# Mutating a nanobody against a Bacillaceae DUF1798 family protein

A tyrosine sits in a loop at this binding site, alongside helices bearing greasy, polar and charged side chains. It belongs to the target, a DUF1798 family protein from Bacillaceae. Every structure and binding effect here is computed, not measured.

Target sequence: MNEYKEELLSLTNKMLQYNEEAFKRLEENKEEEPSDTFFYQQIKPYVDVFDEQVHRWSVVCERWIKDTQPKYIHKQQIETAADNLQQVVLQSFYVSSRNVRIKKMIHANKYTLTSILESFQ

Starting nanobody: QVQLQESGGGLVQAGGSLTLSCAVSGLTSRIKDMGWFRQAPGKEREFVAAITTSDGNTYYTDSVKGRFTISRDNAKNTVFLQMNSLKPEDTAVYYCAASRYFLFYLFYRPPLYDYWGQGTQVTVSS

Co-folded model of the target and the binder:
């Protein structure tokens, strides 16, 4: 068992958790946009931690794909999921479940992330 | 980190044109979206225009639609604001701003922009 496999699985599960938390926020009833105070105190610290982790996840996935050439998971899917995660994690604080684009991204992210986890079964 | 430097401001007569430039330097690979804001004396900073990566679109405040055009030169990490048919009410300090976030609907909110330039004065005389 190589050392980056453990980090890859851990980071992939973290991405899945962020994606699920974004889905939960998307379902919340939002009558007002978050205040600037709430952004600085809650949203920004959360998103900035996520940003570091999704970057590391992307690097580890790219190395995994280069080294093992998995049959059904390609670099472009990782790049798309990373971009989508960066959009949904922030925007789910502001938009509602009526946002079809964000909802579709969350579903696509889950598919890609789950596919990575299943490749190690 | 990231540094923004505006240029191209100045004095122009009403009906005239100016092009503002914003050069981005430093750790630019994490910059996603960019915009222009302006602040007239005694007023709050207001949104002017944004160019977003997530949907490849441009956005404008109502008072500048049809007169101003935002554009980006990806090779030079430079954002431009072409200002045509200038009016005295366009007089302000213009600020370039950059964000590490994909802003999409949130482009008008200053707190979501991590980096700001020093500003460049645009003065439109009658």

Numbering is sequential along each chain. The nanobody starts out engaging the target mainly through CDR3, including the loop tyrosine, Y94. Each round mutates the parent sequence, meaning the best design so far, and mutations carry forward only where stated. Mutated positions are always the binder's and lie in CDR3 unless noted.

## Round 1: F104S/Y105L

I'm tempted to drop F104S/Y105L from the panel. Would that mean missing a better binder? Yes, it is predicted to bind better and becomes the parent sequence.

F104 lies against the target's Q91 and R101, which serine only grazes. Y105 rests on the target's V95, whereas leucine just brushes S96. Lost contacts don't explain a gain, though shedding two bulky rings may let the loop settle more comfortably.

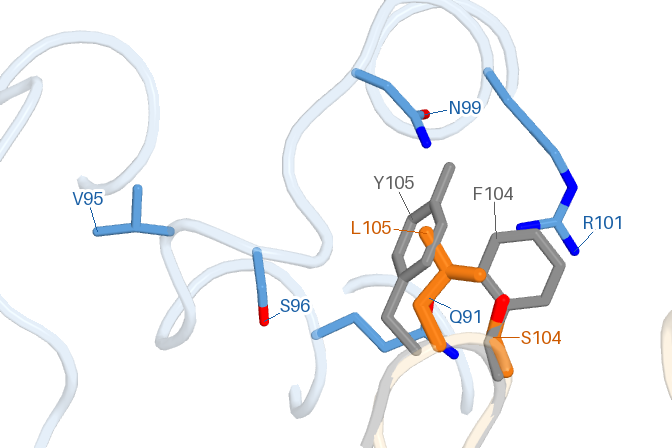
F104S/Y105L near the target's Q91, V95, S96 and R101, with old side chains gray, new ones orange and target residues blue. The close-ups each come from a single predicted structure, whose polar contacts are dashed; the text counts only contacts that most of the models share.

## Round 2: F102I/L106F

Does F102I/L106F improve binding, or is it a liability? It is predicted to be a severe liability.

In the parent sequence, F102 covers the target's D83, Q86 and Q87, and its backbone hydrogen-bonds to Q91. L106 leans on the target's Y94 and S97. The variant cannot be placed reliably, so its contacts are unknown. Swapping flat and branched shapes could spoil either fit.

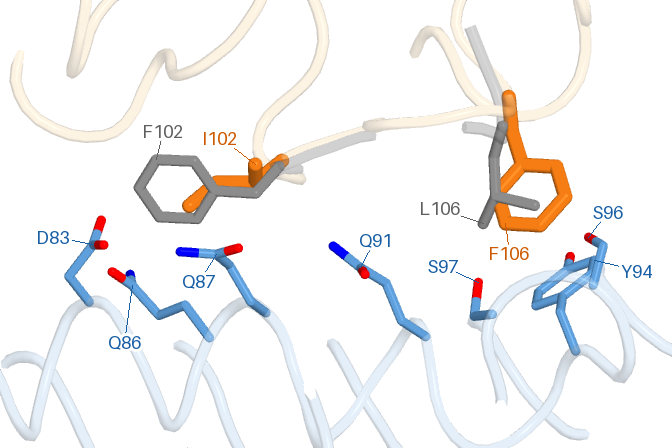
F102I/L106F with the target's Q86, Q87, Q91 and Y94.

## Round 3: R100Y/F102Y

If the parent sequence acquires R100Y/F102Y, which way would binding move? Downward, the prediction says.

R100 forms a salt bridge with the target's D48, although it sits near the like-charged K44. Tyrosine hardly reaches either. Y102 keeps the phenylalanine's contacts with the target's Q86, Q87 and Q91 but leaves D83. Either mutation could be responsible.

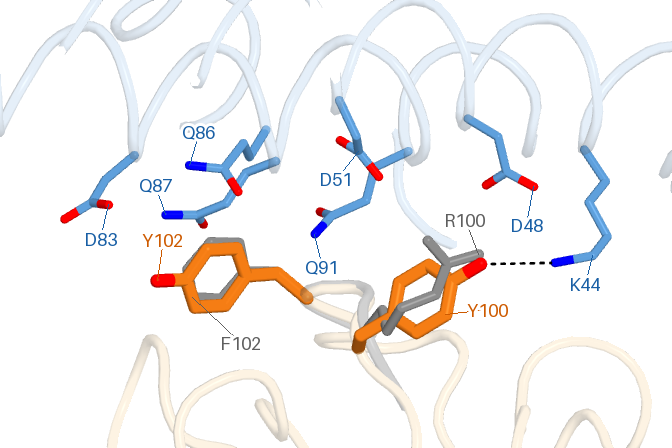
R100Y/F102Y with the target's K44, D48, D83 and Q87.

## Round 4: S54I/Y101F/R109G

Would skipping S54I/Y101F/R109G mean missing a better binder? No, predicted binding falls sharply, and no dependable pose emerges.

S54, in CDR2, is marginal to the interface. Y101, however, hydrogen-bonds to the target's K44 and D48 while resting on V47 and L90. R109 engages the target's D36, Y94 and P34 backbone. Removing a hydroxyl and an entire side chain plausibly weakens two footholds at once.

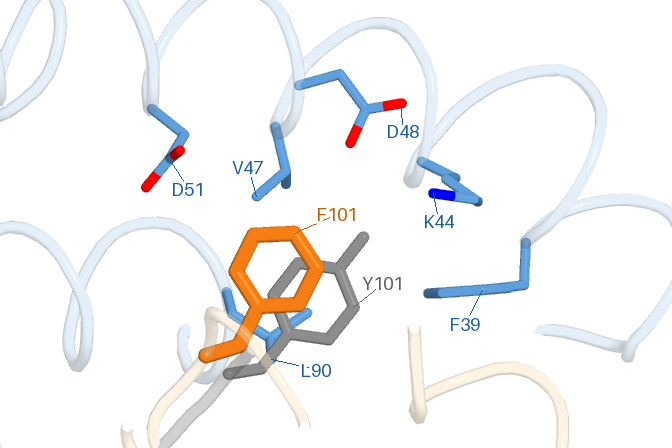
Y101F with the target's K44, V47, D48 and L90.

## Round 5: Y101L/L105Y/L112Y

Is Y101L/L105Y/L112Y a help or a liability? A large liability, by prediction.

L101 keeps the greasy contacts with the target's V47 and L90 but cannot hydrogen-bond to K44 or D48. Y105 finds no lasting partner. Y112 stays on the target's F39 and adds a hydrogen bond to Y94, while the binder's R109 leaves that ring. A new salt bridge from the binder's R30 to the target's D51 apparently cannot compensate.

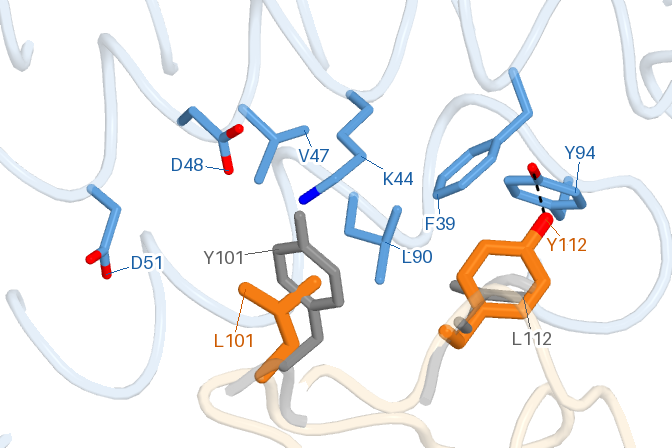
Y101L/L112Y with the target's F39, V47, D48, L90 and Y94.

## Round 6: F102K/P111W

Suppose the parent sequence gains F102K/P111W. Where would binding go? Far downward, most likely, and the modelled pose is too uncertain to read.

Lysine replaces the flat ring lying on the target's Q86 and Q87 with a flexible, charged chain. P111 nestles against the target's D36, F39 and Y40, where tryptophan may be too large.

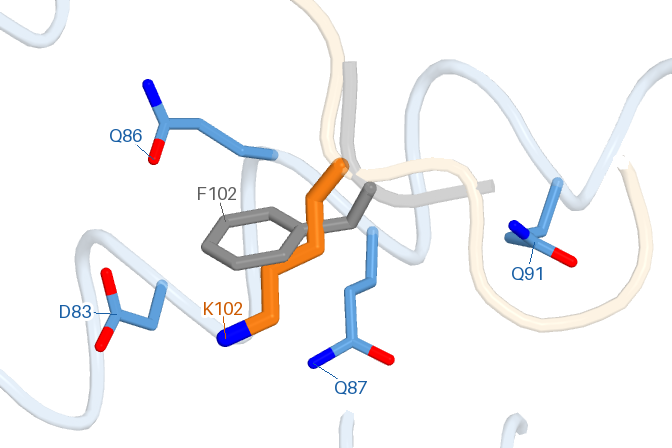
F102K with the target's D83, Q86, Q87 and Q91.

## Round 7: P111V/D114L

I'm inclined to set P111V/D114L aside. Would I lose a better binder? Yes, predicted binding improves, and this becomes the parent sequence.

Valine, compact like proline, keeps the contacts with the target's D36, F39 and Y40. L114 trades aspartate's salt bridge with the target's K44 for packing against it, a reminder that lysine has a greasy stem. The binder's Y101 loses its hydrogen bond to K44 but gains the target's F39. Better nonpolar packing may explain the pair's advantage.

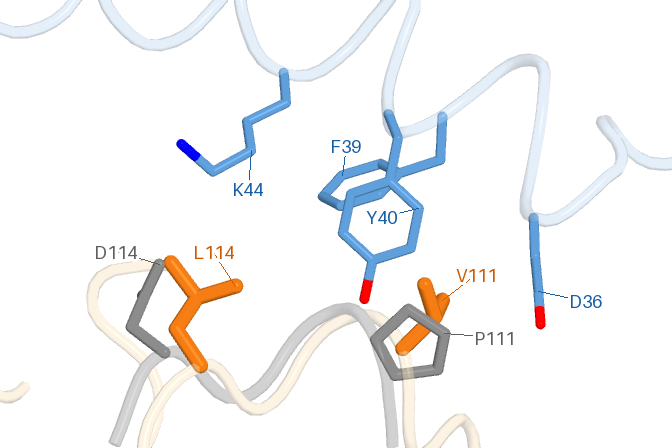
P111V/D114L with the target's D36, F39, Y40 and K44.

## Round 8: L105Y/L106F

Does L105Y/L106F strengthen binding or weaken it? It is expected to weaken it greatly.

L105 only skims the target's surface, while Y105 settles on V95. L106 lies against the target's Q91 and Y94, while F106 leaves Q91 and touches E33, Y94 and V95. More contact need not mean a better fit, and adjacent rings may push the loop out of position.

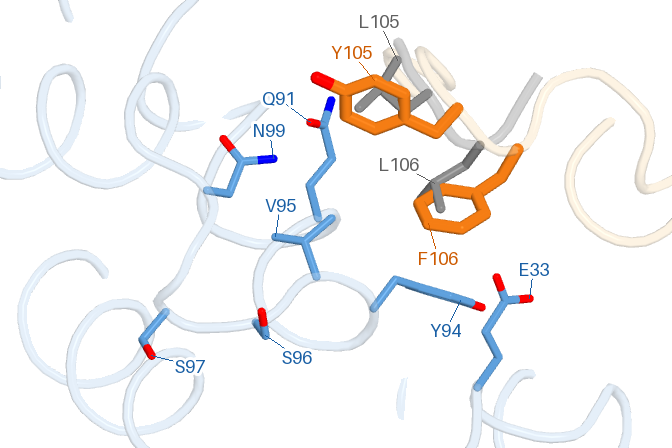
L105Y/L106F with the target's E33, Q91, Y94 and V95.

## Round 9: S54A/L106N

With S54A/L106N added, which direction would binding take? Probably downward.

A54, like serine, scarcely meets the target. N106 stays on the target's Y94 and hydrogen-bonds to Q91 where leucine packs against it. An amide must shed water to make that bond, so it may be a poor trade for a greasy side chain of similar size.

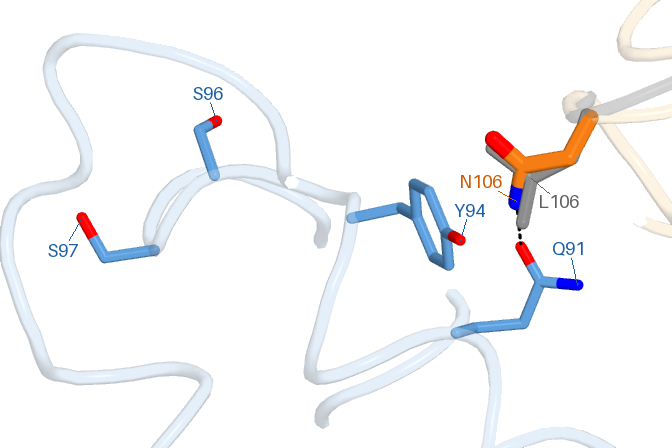
L106N with the target's Q91 and Y94.

## Round 10: S104F/R109F

If I drop S104F/R109F, do I miss a better binder? No, it is predicted to bind about the same.

F104 restores packing on the target's R101. F109 loses arginine's salt bridge with the target's E33 but still lies against E33 and Y94, and the binder's L112 now reaches Y94 too. The charge at 109 looks dispensable, although opposing effects could be cancelling.

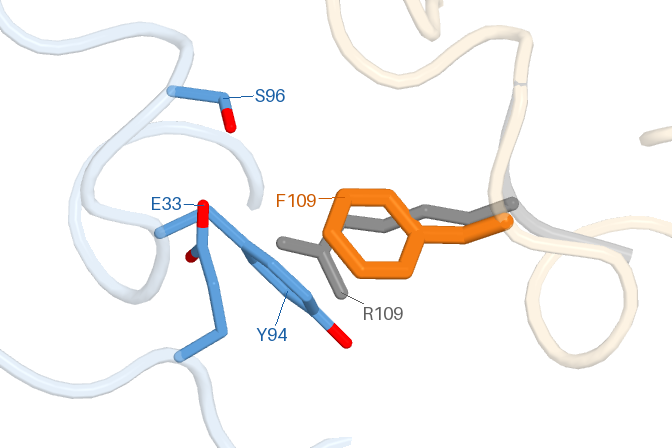
R109F with the target's E33, Y94 and S96.

## Round 11: S54L/L105N

Is S54L/L105N an improvement or a liability? Neither; it is computed to be neutral.

L54 reaches the target's D83 and Q87 more fully than serine does, while N105 gives up leucine's faint touch on S96, S97 and N99. Both positions seem peripheral.

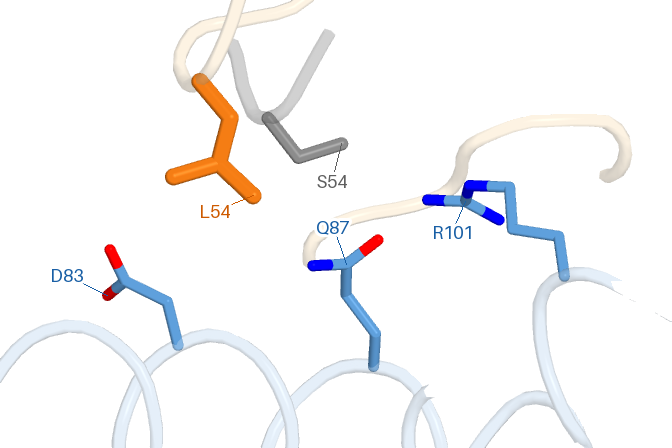
S54L with the target's D83, Q87 and R101.

## Round 12: F102R/S104E

Were the parent sequence to acquire F102R/S104E, how would binding shift? Steeply downward, in the model.

Both new charges find partners, R102 with the target's D83 and E104 with the target's R101. Yet position 102 loses its packing on the target's Q86 and its backbone hydrogen bond to Q91. Surface salt bridges compete with water and may not repay the loss of a well-seated ring.

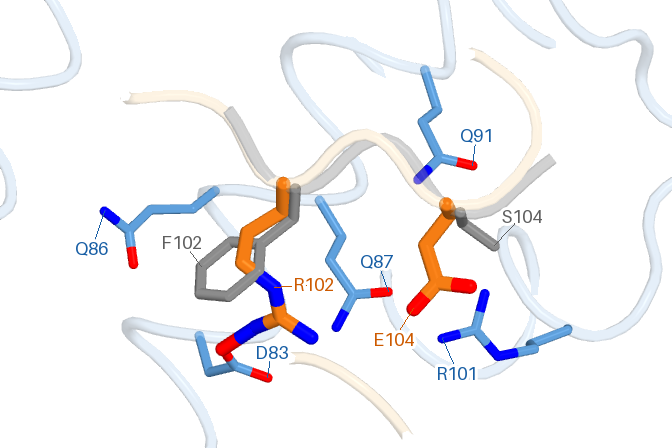
F102R/S104E with the target's D83, Q86, Q91 and R101.

## Round 13: T53W/F102Y/R109I

I'm tempted to leave out T53W/F102Y/R109I. Would that cost me a better binder? No, predicted binding is roughly unchanged.

Position 53, in CDR2, has no stable contact as either residue. Y102 preserves phenylalanine's contacts and adds a hydrogen bond to the target's D83. I109 gives up the target's E33 but holds Y94, joined there by the binder's L112. Gains and losses may balance.

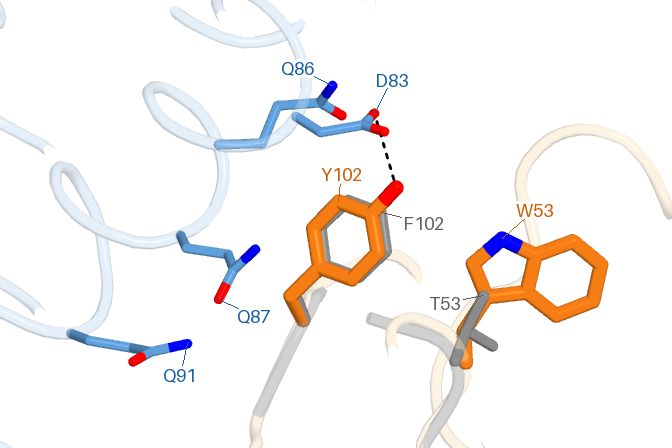
T53W/F102Y with the target's D83, Q86, Q87 and Q91.

## Round 14: S54L/Y101F/L114G

Does S54L/Y101F/L114G help binding or hurt it? It is predicted to hurt badly.

L54, which touches the target's Q87, is tolerated in round 11, so suspicion falls on the others. F101 keeps the target's V47 and L90 but loses F39 and the hydrogen bond to D48. Glycine at 114 abandons the target's K44. Together they probably loosen the grip on this helix.

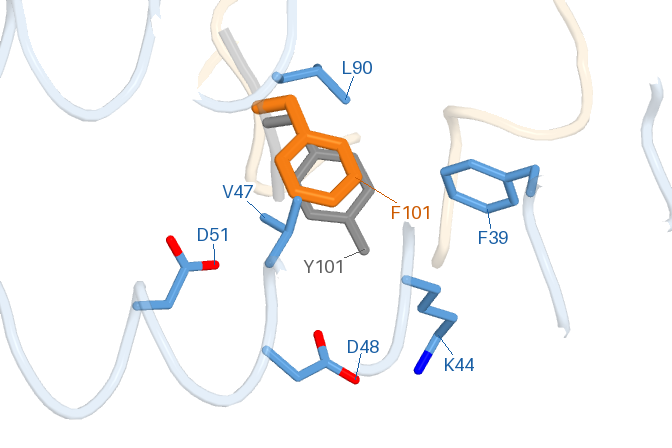
Y101F with the target's F39, V47, D48 and L90.

## Round 15: L103D/L105G

Imagine the parent sequence with L103D/L105G. Which way does binding go? Most likely far down, with no trustworthy pose.

L103 only brushes the target's L90 and Q91, and L105 is similarly marginal, so contacts don't explain the drop. A charge near the target's greasy L90, or a floppier loop from glycine, might.

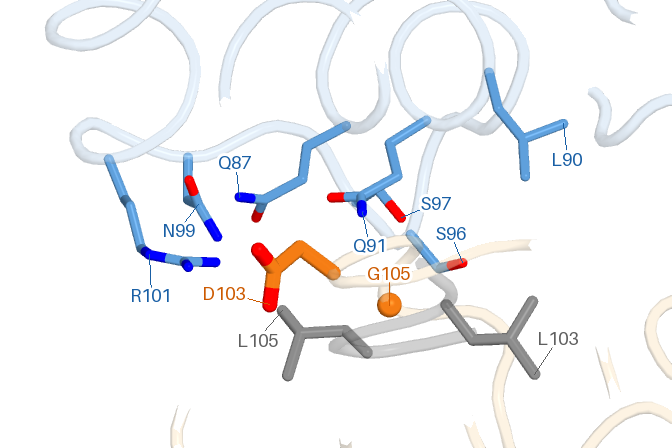
L103D/L105G laid onto the parent sequence's pose, with the target's L90, Q91, S96 and S97.

## Round 16: R30S/S104F

Would discarding R30S/S104F throw away a better binder? No, predicted binding declines.

Position 30, in CDR1, has no lasting contact before or after. F104 again packs on the target's R101, while the binder's R109 loses its packing on the target's E33. The cause is unclear, but a ring at 104 again brings no evident benefit.

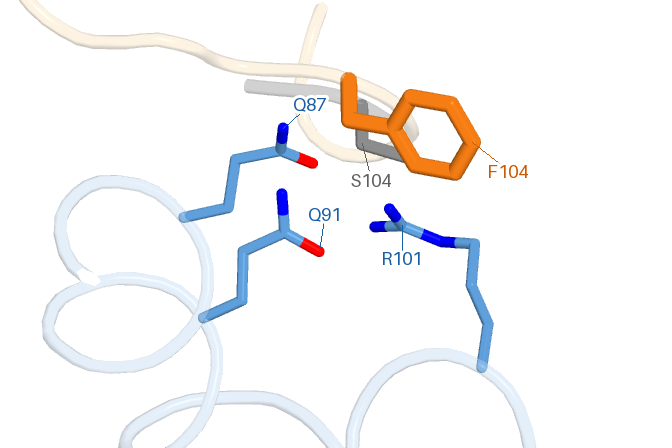
S104F with the target's Q87, Q91 and R101.

## Round 17: R100P/F102Y/R109I

Does R100P/F102Y/R109I improve binding, or is it a liability? It improves predicted binding and becomes the parent sequence.

Y102 hydrogen-bonds to the target's D83, and I109 and L112 share the target's Y94, as in round 13. That neutral variant differs only in having W53 and R100. P100 makes no steady contact, giving up the salt bridge to the target's D48 but also the repulsion from K44. Even the binder's Y101 loses its hydrogen bond to D48. Since tyrosine at 100 also removes the charge without evident gain, proline may help by stiffening the loop.

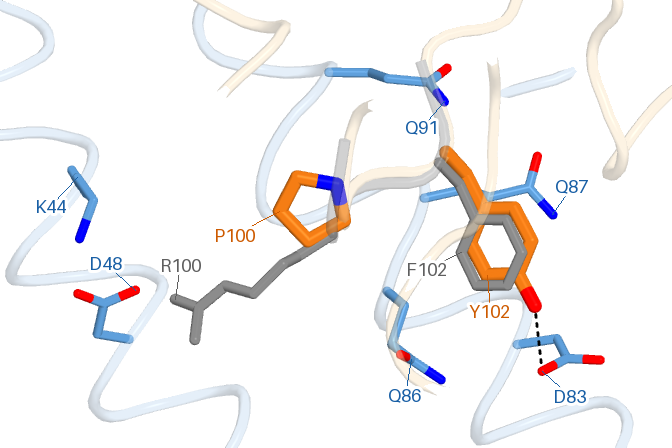
R100P/F102Y with the target's K44, D48, D83 and Q87.

## Round 18: S54H/L106Y

If the parent sequence picks up S54H/L106Y, where does binding head? Sharply downward, according to the prediction.

H54 remains at the fringe. Y106 keeps the target's Y94 but trades Q91 for V95, much as phenylalanine does there. The binder's Y108 switches its hydrogen bond from the target's S96 to E33, suggesting that the larger ring displaces the loop.

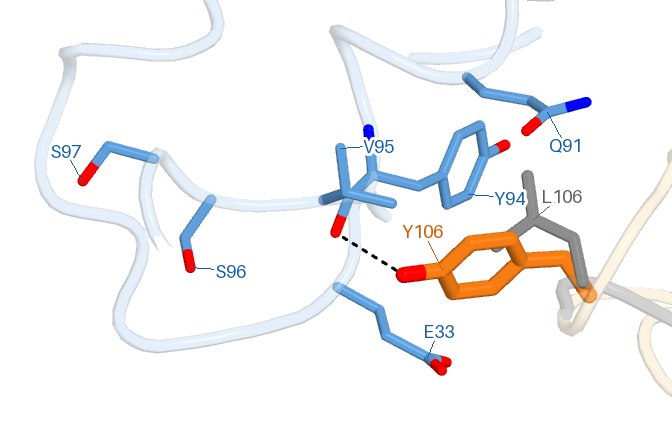
L106Y with the target's E33, Q91, Y94, V95 and S96.

## What this target wants

The best design comes from round 17 and carries R100P/F102Y/F104S/Y105L/R109I/P111V/D114L. It is predicted to bind far better than the start, with a confidently modelled interface.

Final nanobody: QVQLQESGGGLVQAGGSLTLSCAVSGLTSRIKDMGWFRQAPGKEREFVAAITTSDGNTYYTDSVKGRFTISRDNAKNTVFLQMNSLKPEDTAVYYCAASPYYLSLLFYIPVLYLYWGQGTQVTVSS

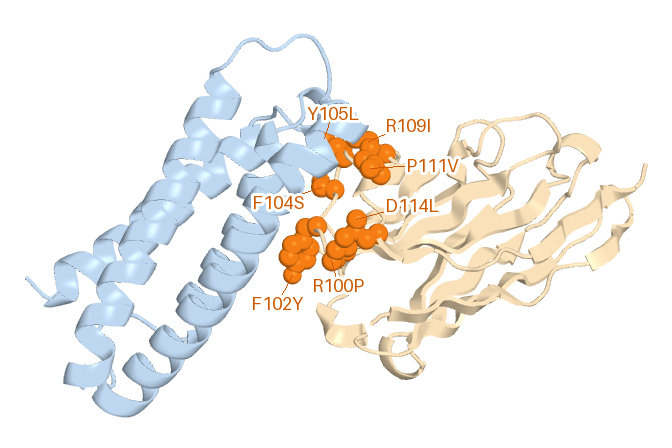
The final complex, with the target pale blue, the binder pale orange and side chains that differ from the start as orange spheres.

The predictions favor a CDR3 built around two aromatic residues, though mutations always come in groups, so individual credit is inferred. Position 101 prefers tyrosine against the target's F39, V47 and L90. Every replacement variant fares much worse, yet its hydrogen bonds to the target prove dispensable. Position 102 prefers phenylalanine or tyrosine over the target's Q86 and Q87, with a backbone hydrogen bond to Q91.

Around them, the predictions favor modest nonpolar side chains. The binder's L106, I109 and L112 gather on the target's Y94, and its V111, L112 and L114 on the target's F39. The binder's Y108 adds a hydrogen bond to the target's S96. Proline suits position 100, and serine suffices at 104.

The predictions argue against rings at 105 and 106, positive charge at 102, aspartate at 103, tryptophan at 111 and glycine in place of CDR3's contacting side chains. Despite its many charges, this surface appears to reward snug packing more than added salt bridges.